Q: The target is a polyketide cyclase from Pseudomonadota: MGNMNLKIQRDFDFPIARVWDVLGDFGNIGWGAPGIQVDQIGTGPGMTRRLHMPGMEPIDEVLEAIDHSARRFSYTIPRGMPMPITNYRAEVELESLGDDRCRVHWGAVGDATGDFTGEQAAEILNGAYAQMLDALNAHLSQG

The starting design is a 64-residue minibinder: MTPEQEERYEKLKRIMEKVIRRVKRKNPNPSILEIVEELNKEARKYPDISAYELTMFFLHEANQ

Here is the predicted structure of the unmutated complex.
């Protein structure tokens, strides 16, 4: 069994509350998913952000838990995971670095199947998620 | 697929095939990770496409 264990972090030159206003709005992922139709199904824990990618079944990302005071949330991908990974679970948590700076921690685990090792799966996602954090920074810089 | 999704599918496919050809000129037998690294770089050229979408598209096409 190939365990995937992804850990990525990124520092932002923005107050933690501004970054949380974006990340903590789970259904609003357009800043990181340009040109993709996203359906929001429900609100709060259990809600789904459904991403429609061409030629693929929709990806359902389901909010497992959210703690606005700790600025932490977790989610799973029970349907449509586009990589051969089962039991995917991710957690995002913000850490204050003072009044005008913060750090985003993004961790994910899962069981890599098929032709990928857990290390290969993590490396693939790391590249894509690093660019999603670049998109977050660009989004925050515009407003 | 809707017509909009069909158009996007063809755009992603063209980008993917261009990247694969470019990688193969330097290494005729590239690893999956070598291709993904180049896809990530290429995605930066398209404001309407994320590296995540392009990578997932490639992996889906490769596993068909």

Where do they meet?

A: Binder helix 1 lies against target loops around Pro34 and Pro54. Helix 2 follows the target helix bearing Ile124 and Gln131, and helix 3 covers a hydrophobic patch including target Met53, Met83 and Phe116. All structures and binding changes here are computed, not measured.

Q: How would you describe the impact of Ile32Pro on binding?

A: Negative, by prediction. Both residues rest against target Phe116, and binder Tyr52 gains a hydrogen bond to target Glu61, so the contacts don't explain the decline. Proline may distort the start of helix 2.

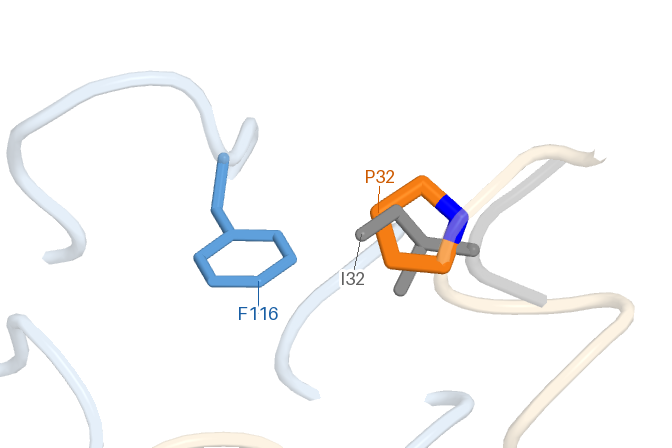
Ile32Pro beside target Phe116, with the old side chain gray, the new one orange and the target blue. In every panel, a dashed line is a polar contact in that particular model; a bond that most other predictions lack is treated as absent in the text.

Q: I only have budget for mutants that improve binding. Does Asn40Gln qualify?

A: It qualifies; predicted binding goes up. This helix 2 residue keeps its backbone hydrogen bond to target Gln131, and now also hydrogen-bonds to the backbone of target Ile124 and touches Gly127. The extra methylene probably brings the amide within reach. This mutant becomes the running best.

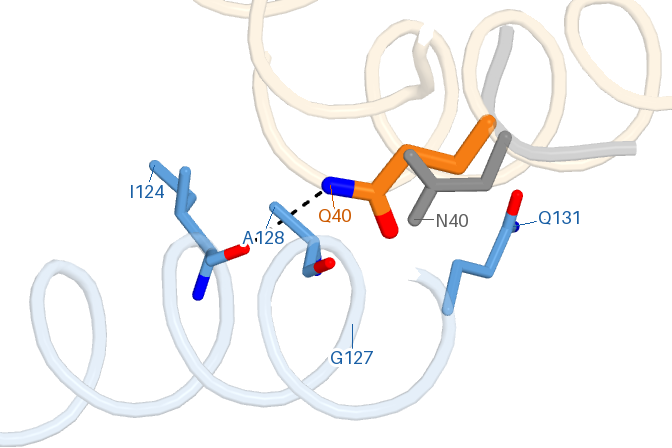
Asn40Gln with target Ile124, Gly127, Ala128 and Gln131.

Q: If Leu33Arg goes into that design, is the complex more or less stable?

A: Much less stable, as modelled. On helix 2, leucine's packing against target Gln120 and Ile124 gives way to a salt bridge with Glu123. That charge pair apparently cannot replace the nonpolar contact.

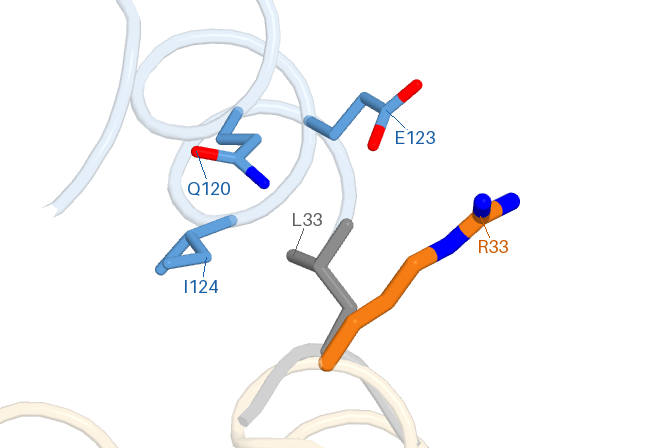
Leu33Arg with target Gln120, Glu123 and Ile124.

Q: Does Met1Gln make a better or a worse binder?

A: A far worse one, by prediction. The N-terminal methionine lies on target Pro54, whereas glutamine only grazes Gly55, and binder Tyr52 loses target Tyr129. Methionine's flexible, nonpolar chain seems to suit the proline ring.

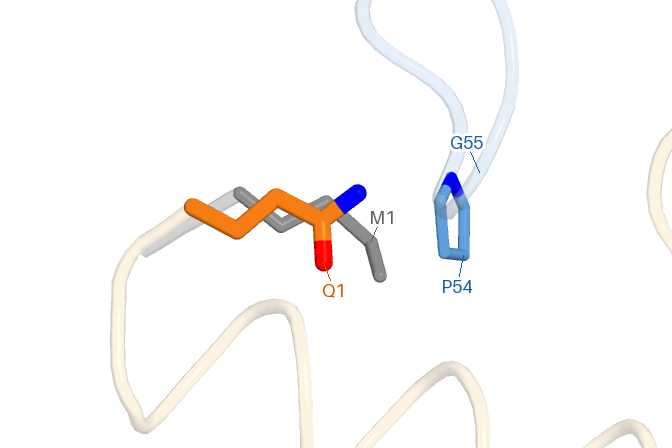
Met1Gln near target Pro54 and Gly55.

Q: What is the impact of Arg8Gly?

A: Strongly negative, as computed. Arginine on helix 1 hydrogen-bonds to the backbone of target Pro34 and lies against Gly35 and Pro54. The mutant cannot be placed reliably, but glycine has no side chain for those contacts and may also loosen the helix.

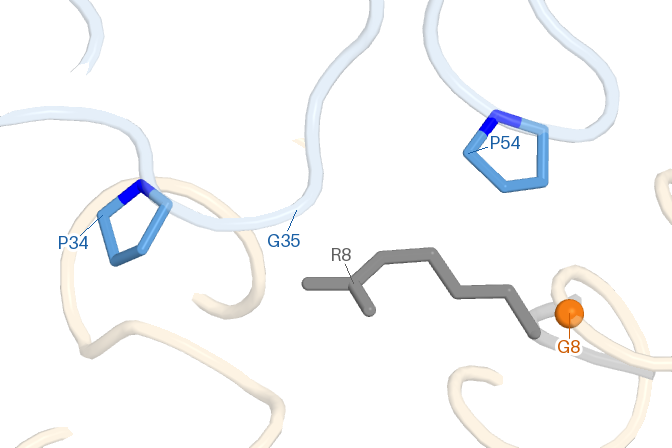
Arg8Gly with target Pro34, Gly35 and Pro54.

Q: Does Met1Trp qualify for my budget?

A: It doesn't; predicted binding goes down. Tryptophan settles on target Gly55 instead of Pro54, and binder Tyr9 loses its own contact with that glycine. A new backbone hydrogen bond from binder Ala51 to target Gln131 apparently doesn't compensate.

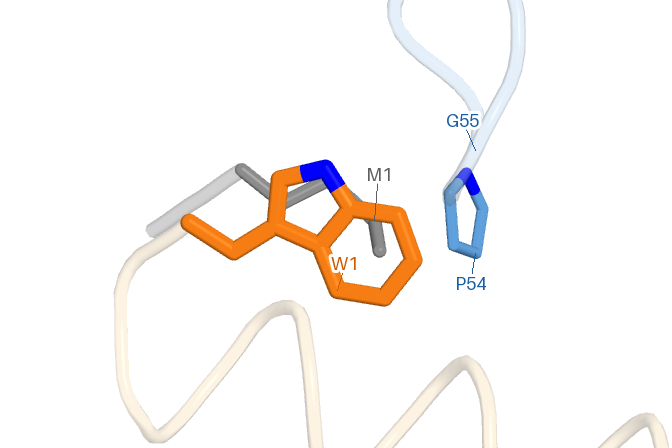
Met1Trp near target Pro54 and Gly55.

Q: Is the complex more or less stable with His60Ile?

A: It is expected to be much less stable. Histidine on helix 3 touches the target's Met56. No dependable arrangement emerges for the mutant, so the cause is uncertain; the flat, polar ring may fit where a branched hydrocarbon cannot.

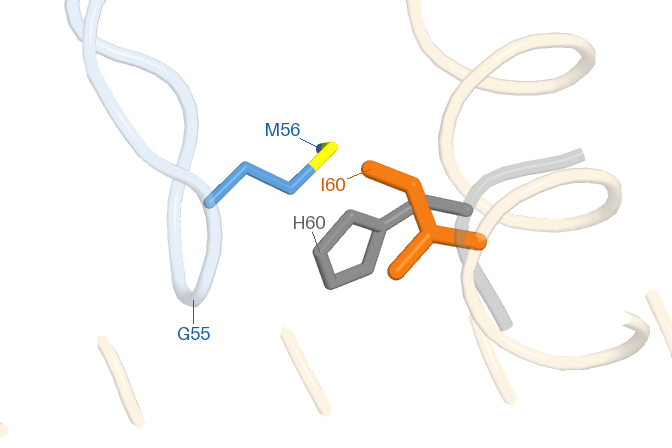
His60Ile beside target Gly55 and Met56.

Q: Is the binder better or worse with its own Met56Tyr change?

A: Worse, by prediction. Tyrosine on helix 3 keeps methionine's contacts with target Pro82 and Met83 and adds Met53, Ile59 and Leu125, while binder Tyr52 loses target Ala128. The rigid ring may crowd a space that methionine adapts to, so more contact need not mean a better fit.

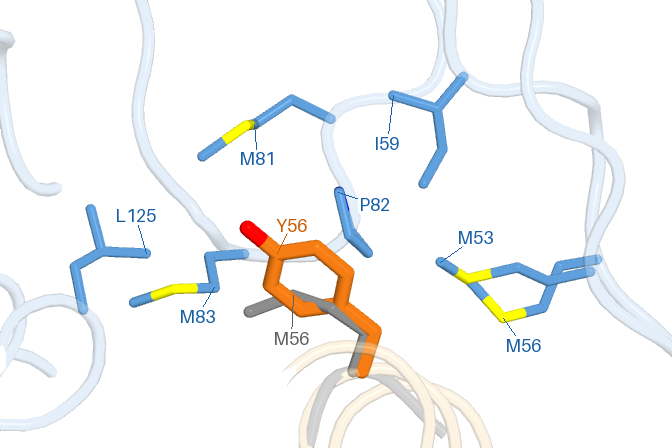
Binder Met56Tyr among target Met53, Ile59, Pro82, Met83 and Leu125.

Q: How does Gln40Gly affect binding?

A: Very negatively, as modelled. Glutamine's hydrogen bonds to target Ile124 and Gln131 disappear, leaving glycine just brushing Gln131. Contacts shift elsewhere too, and binder Arg8 loses its bond to target Pro34, suggesting that glutamine helps seat the whole binder.

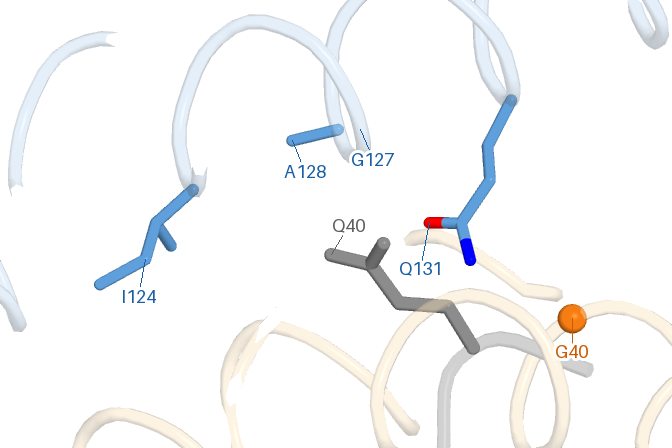
Gln40Gly with target Ile124, Gly127, Ala128 and Gln131.

Q: Does Ala51Lys earn a place in the budget?

A: No; predicted binding falls sharply. Alanine on helix 3 sits against target Gln131, and the mutant has no trustworthy placement. There is probably too little room for a long, charged side chain.

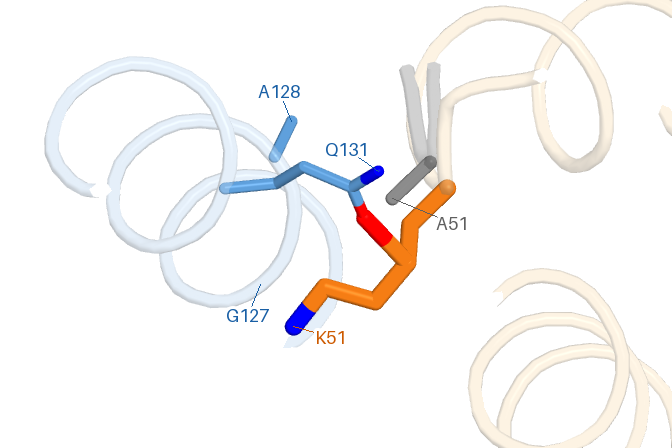
Ala51Lys near target Gly127, Ala128 and Gln131.

Q: Would Leu59Phe leave the complex more or less stable?

A: Much more stable, by prediction. Leucine on helix 3 touches target Met83 and Phe116; phenylalanine keeps both and reaches Pro82, Pro84 and Ile124, probably filling this hydrophobic pocket more completely. Among other shifts, binder Tyr52 gains a hydrogen bond to target Glu61, while binder Ile32 leaves target Phe116. The running best is now Asn40Gln+Leu59Phe.

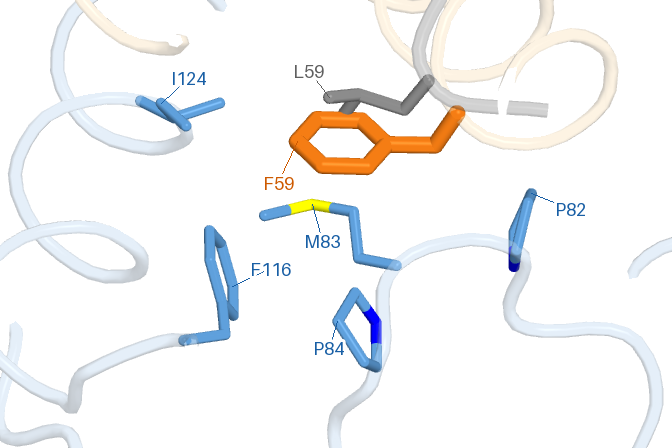
Leu59Phe among target Pro82, Met83, Pro84, Phe116 and Ile124.

Q: Does adding Glu53Ile give a better or a worse binder?

A: A much worse one, as computed. This helix 3 position still touches target Ile36 and Met53 and adds Ala33, but neighbouring binder Tyr52 loses target Met53 and Tyr129. Disturbing that tyrosine may outweigh the contacts gained here and elsewhere.

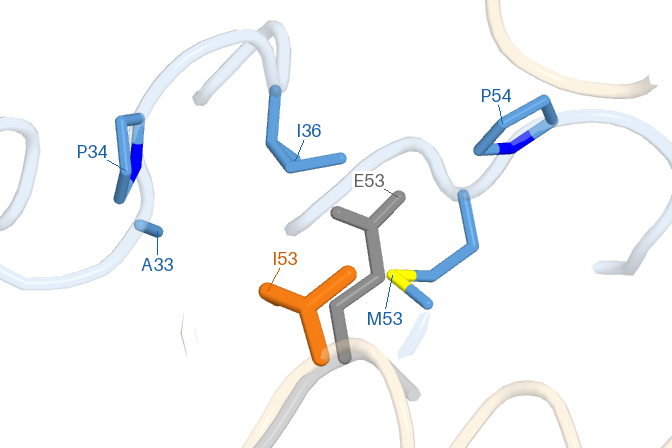
Glu53Ile with target Ala33, Ile36 and Met53.

Q: How would you describe the impact of Arg8Phe?

A: Strongly negative, by prediction. The ring still meets target Gly35 and Pro54 but cannot hydrogen-bond to the Pro34 backbone, and binder Tyr9 and Leu12 lose contacts too. Together with the glycine mutant, this suggests that arginine's polar tip matters as well as its bulk.

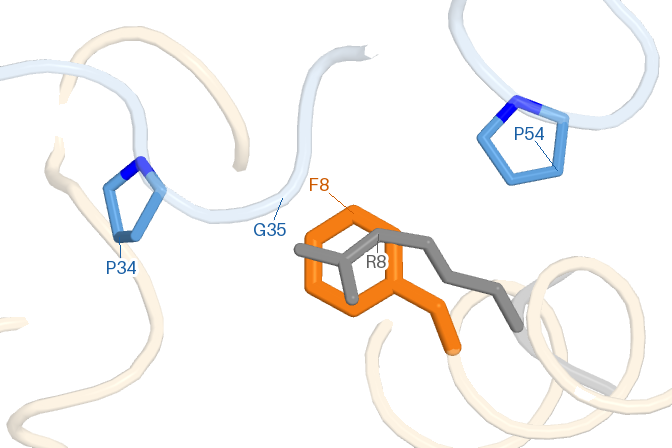
Arg8Phe with target Pro34, Gly35 and Pro54.

Q: Does Phe59Tyr qualify as an improvement?

A: It doesn't; predicted binding drops steeply. Tyrosine touches the same target residues as phenylalanine, so the contacts alone don't explain it. A plausible cost is burying a hydroxyl among nonpolar groups without a hydrogen-bond partner.

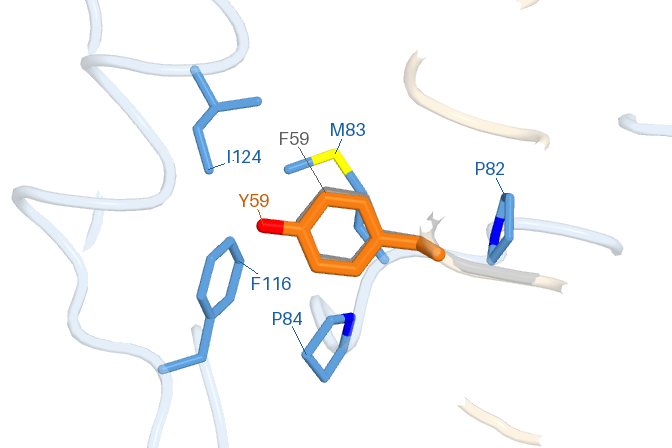
Phe59Tyr among target Pro82, Met83, Pro84, Phe116 and Ile124.

Q: With Pro47Leu, is the complex more or less stable?

A: Less stable, as modelled. This loop proline only skims target Pro34, and leucine finds no consistent contact. Packing shifts along helices 1 and 2, with binder Val36 losing target Ile124, so proline's stiffness may help position the helices.

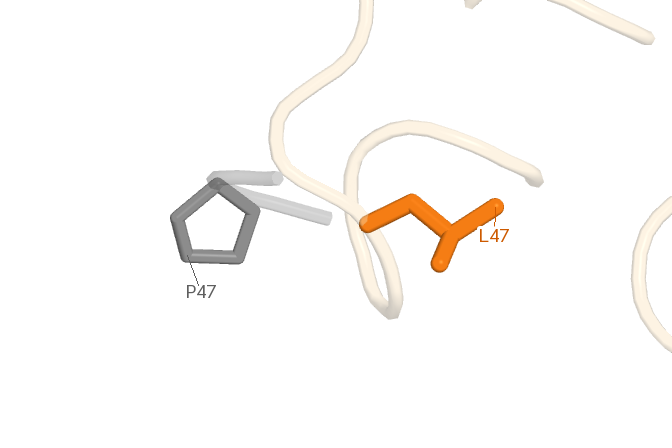
Pro47Leu, with the old binder laid onto the new pose and no target residue close enough to draw.

Q: Does Tyr9Arg make the binder better or worse?

A: Neither; predicted binding stays comparable. Arginine on helix 1 keeps the contact with target Pro54 but loses Gly55. Its long stem can presumably stand in for the ring. The running best keeps tyrosine.

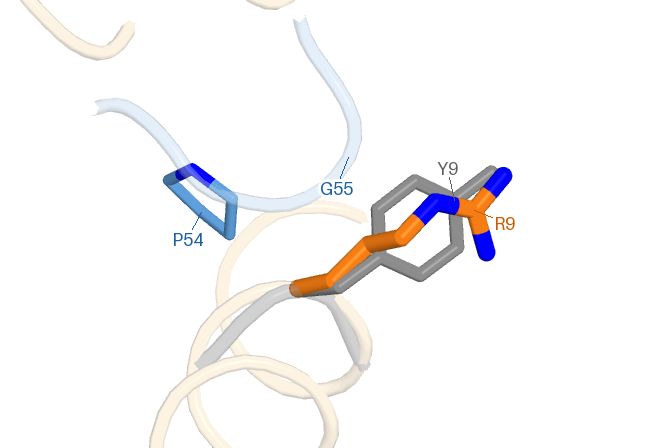
Tyr9Arg beside target Pro54 and Gly55.

Q: And the impact of Tyr9Phe?

A: Negligible, by prediction. Both rings lie against target Pro54 and Gly55, so the hydroxyl appears dispensable. The change isn't carried forward.

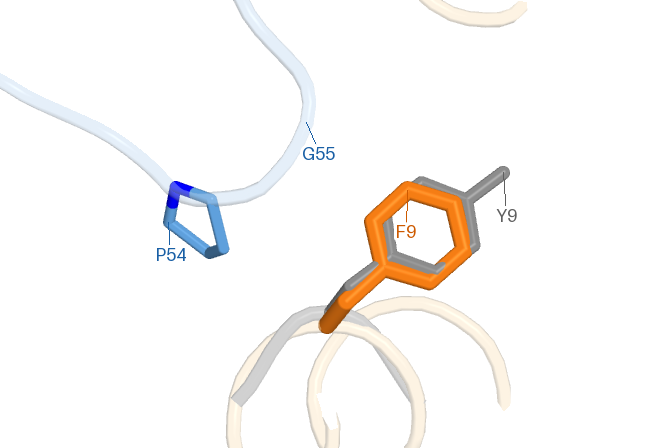
Tyr9Phe beside target Pro54 and Gly55.

Q: Does Asp48Ile qualify for the budget?

A: It doesn't; computed binding is flat. Either residue in this binder loop makes only glancing contact with target Pro34 and Gly35, which probably explains why removing the charge matters little.

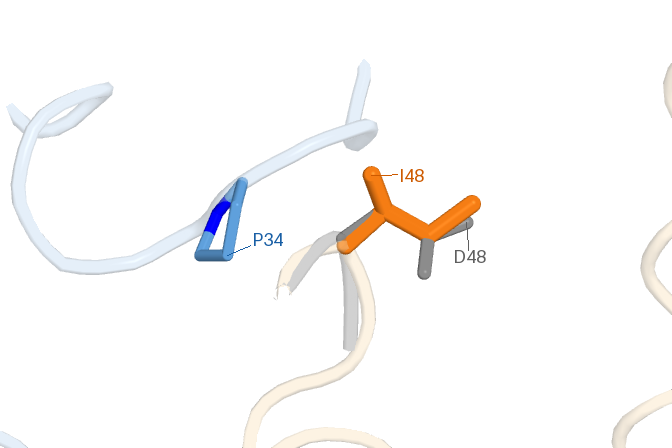
Asp48Ile near target Pro34.

Q: Which design is best overall?

A: Asn40Gln+Leu59Phe, which has a confidently modelled interface and is predicted to bind far better than the start: MTPEQEERYEKLKRIMEKVIRRVKRKNPNPSILEIVEELQKEARKYPDISAYELTMFFFHEANQ

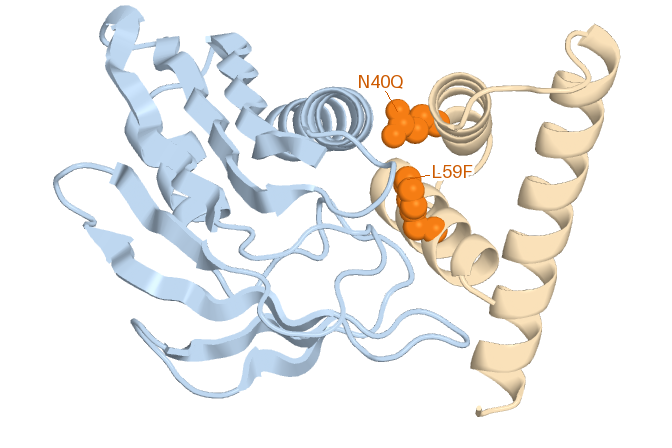
The final complex, with the target pale blue, the binder pale orange and the Asn40Gln+Leu59Phe side chains as orange spheres.

Q: What does this target want from a binder?

A: On helix 3, the predictions favor a nonpolar aromatic ring at binder position 59, in the pocket formed by target Pro82, Met83, Pro84, Phe116 and Ile124. Alongside it, they prefer the binder's small Ala51, polar Glu53 and His60, and flexible Met56, though each is compared with only one alternative. They also favor side chains long enough to hydrogen-bond to the target's backbone, binder Gln40 to target Ile124 and binder Arg8 to target Pro34, supported by nonpolar packing from binder Met1 and Leu33.

Binder positions 9 and 48 look tolerant, while Pro47 is better kept despite its faint contact. The predictions argue against proline at 32, long charged side chains at 33 or 51, bulky rings at 1 or 56, a hydroxyl on the ring at 59, and losing the hydrogen-bonding side chains at 8 or 40.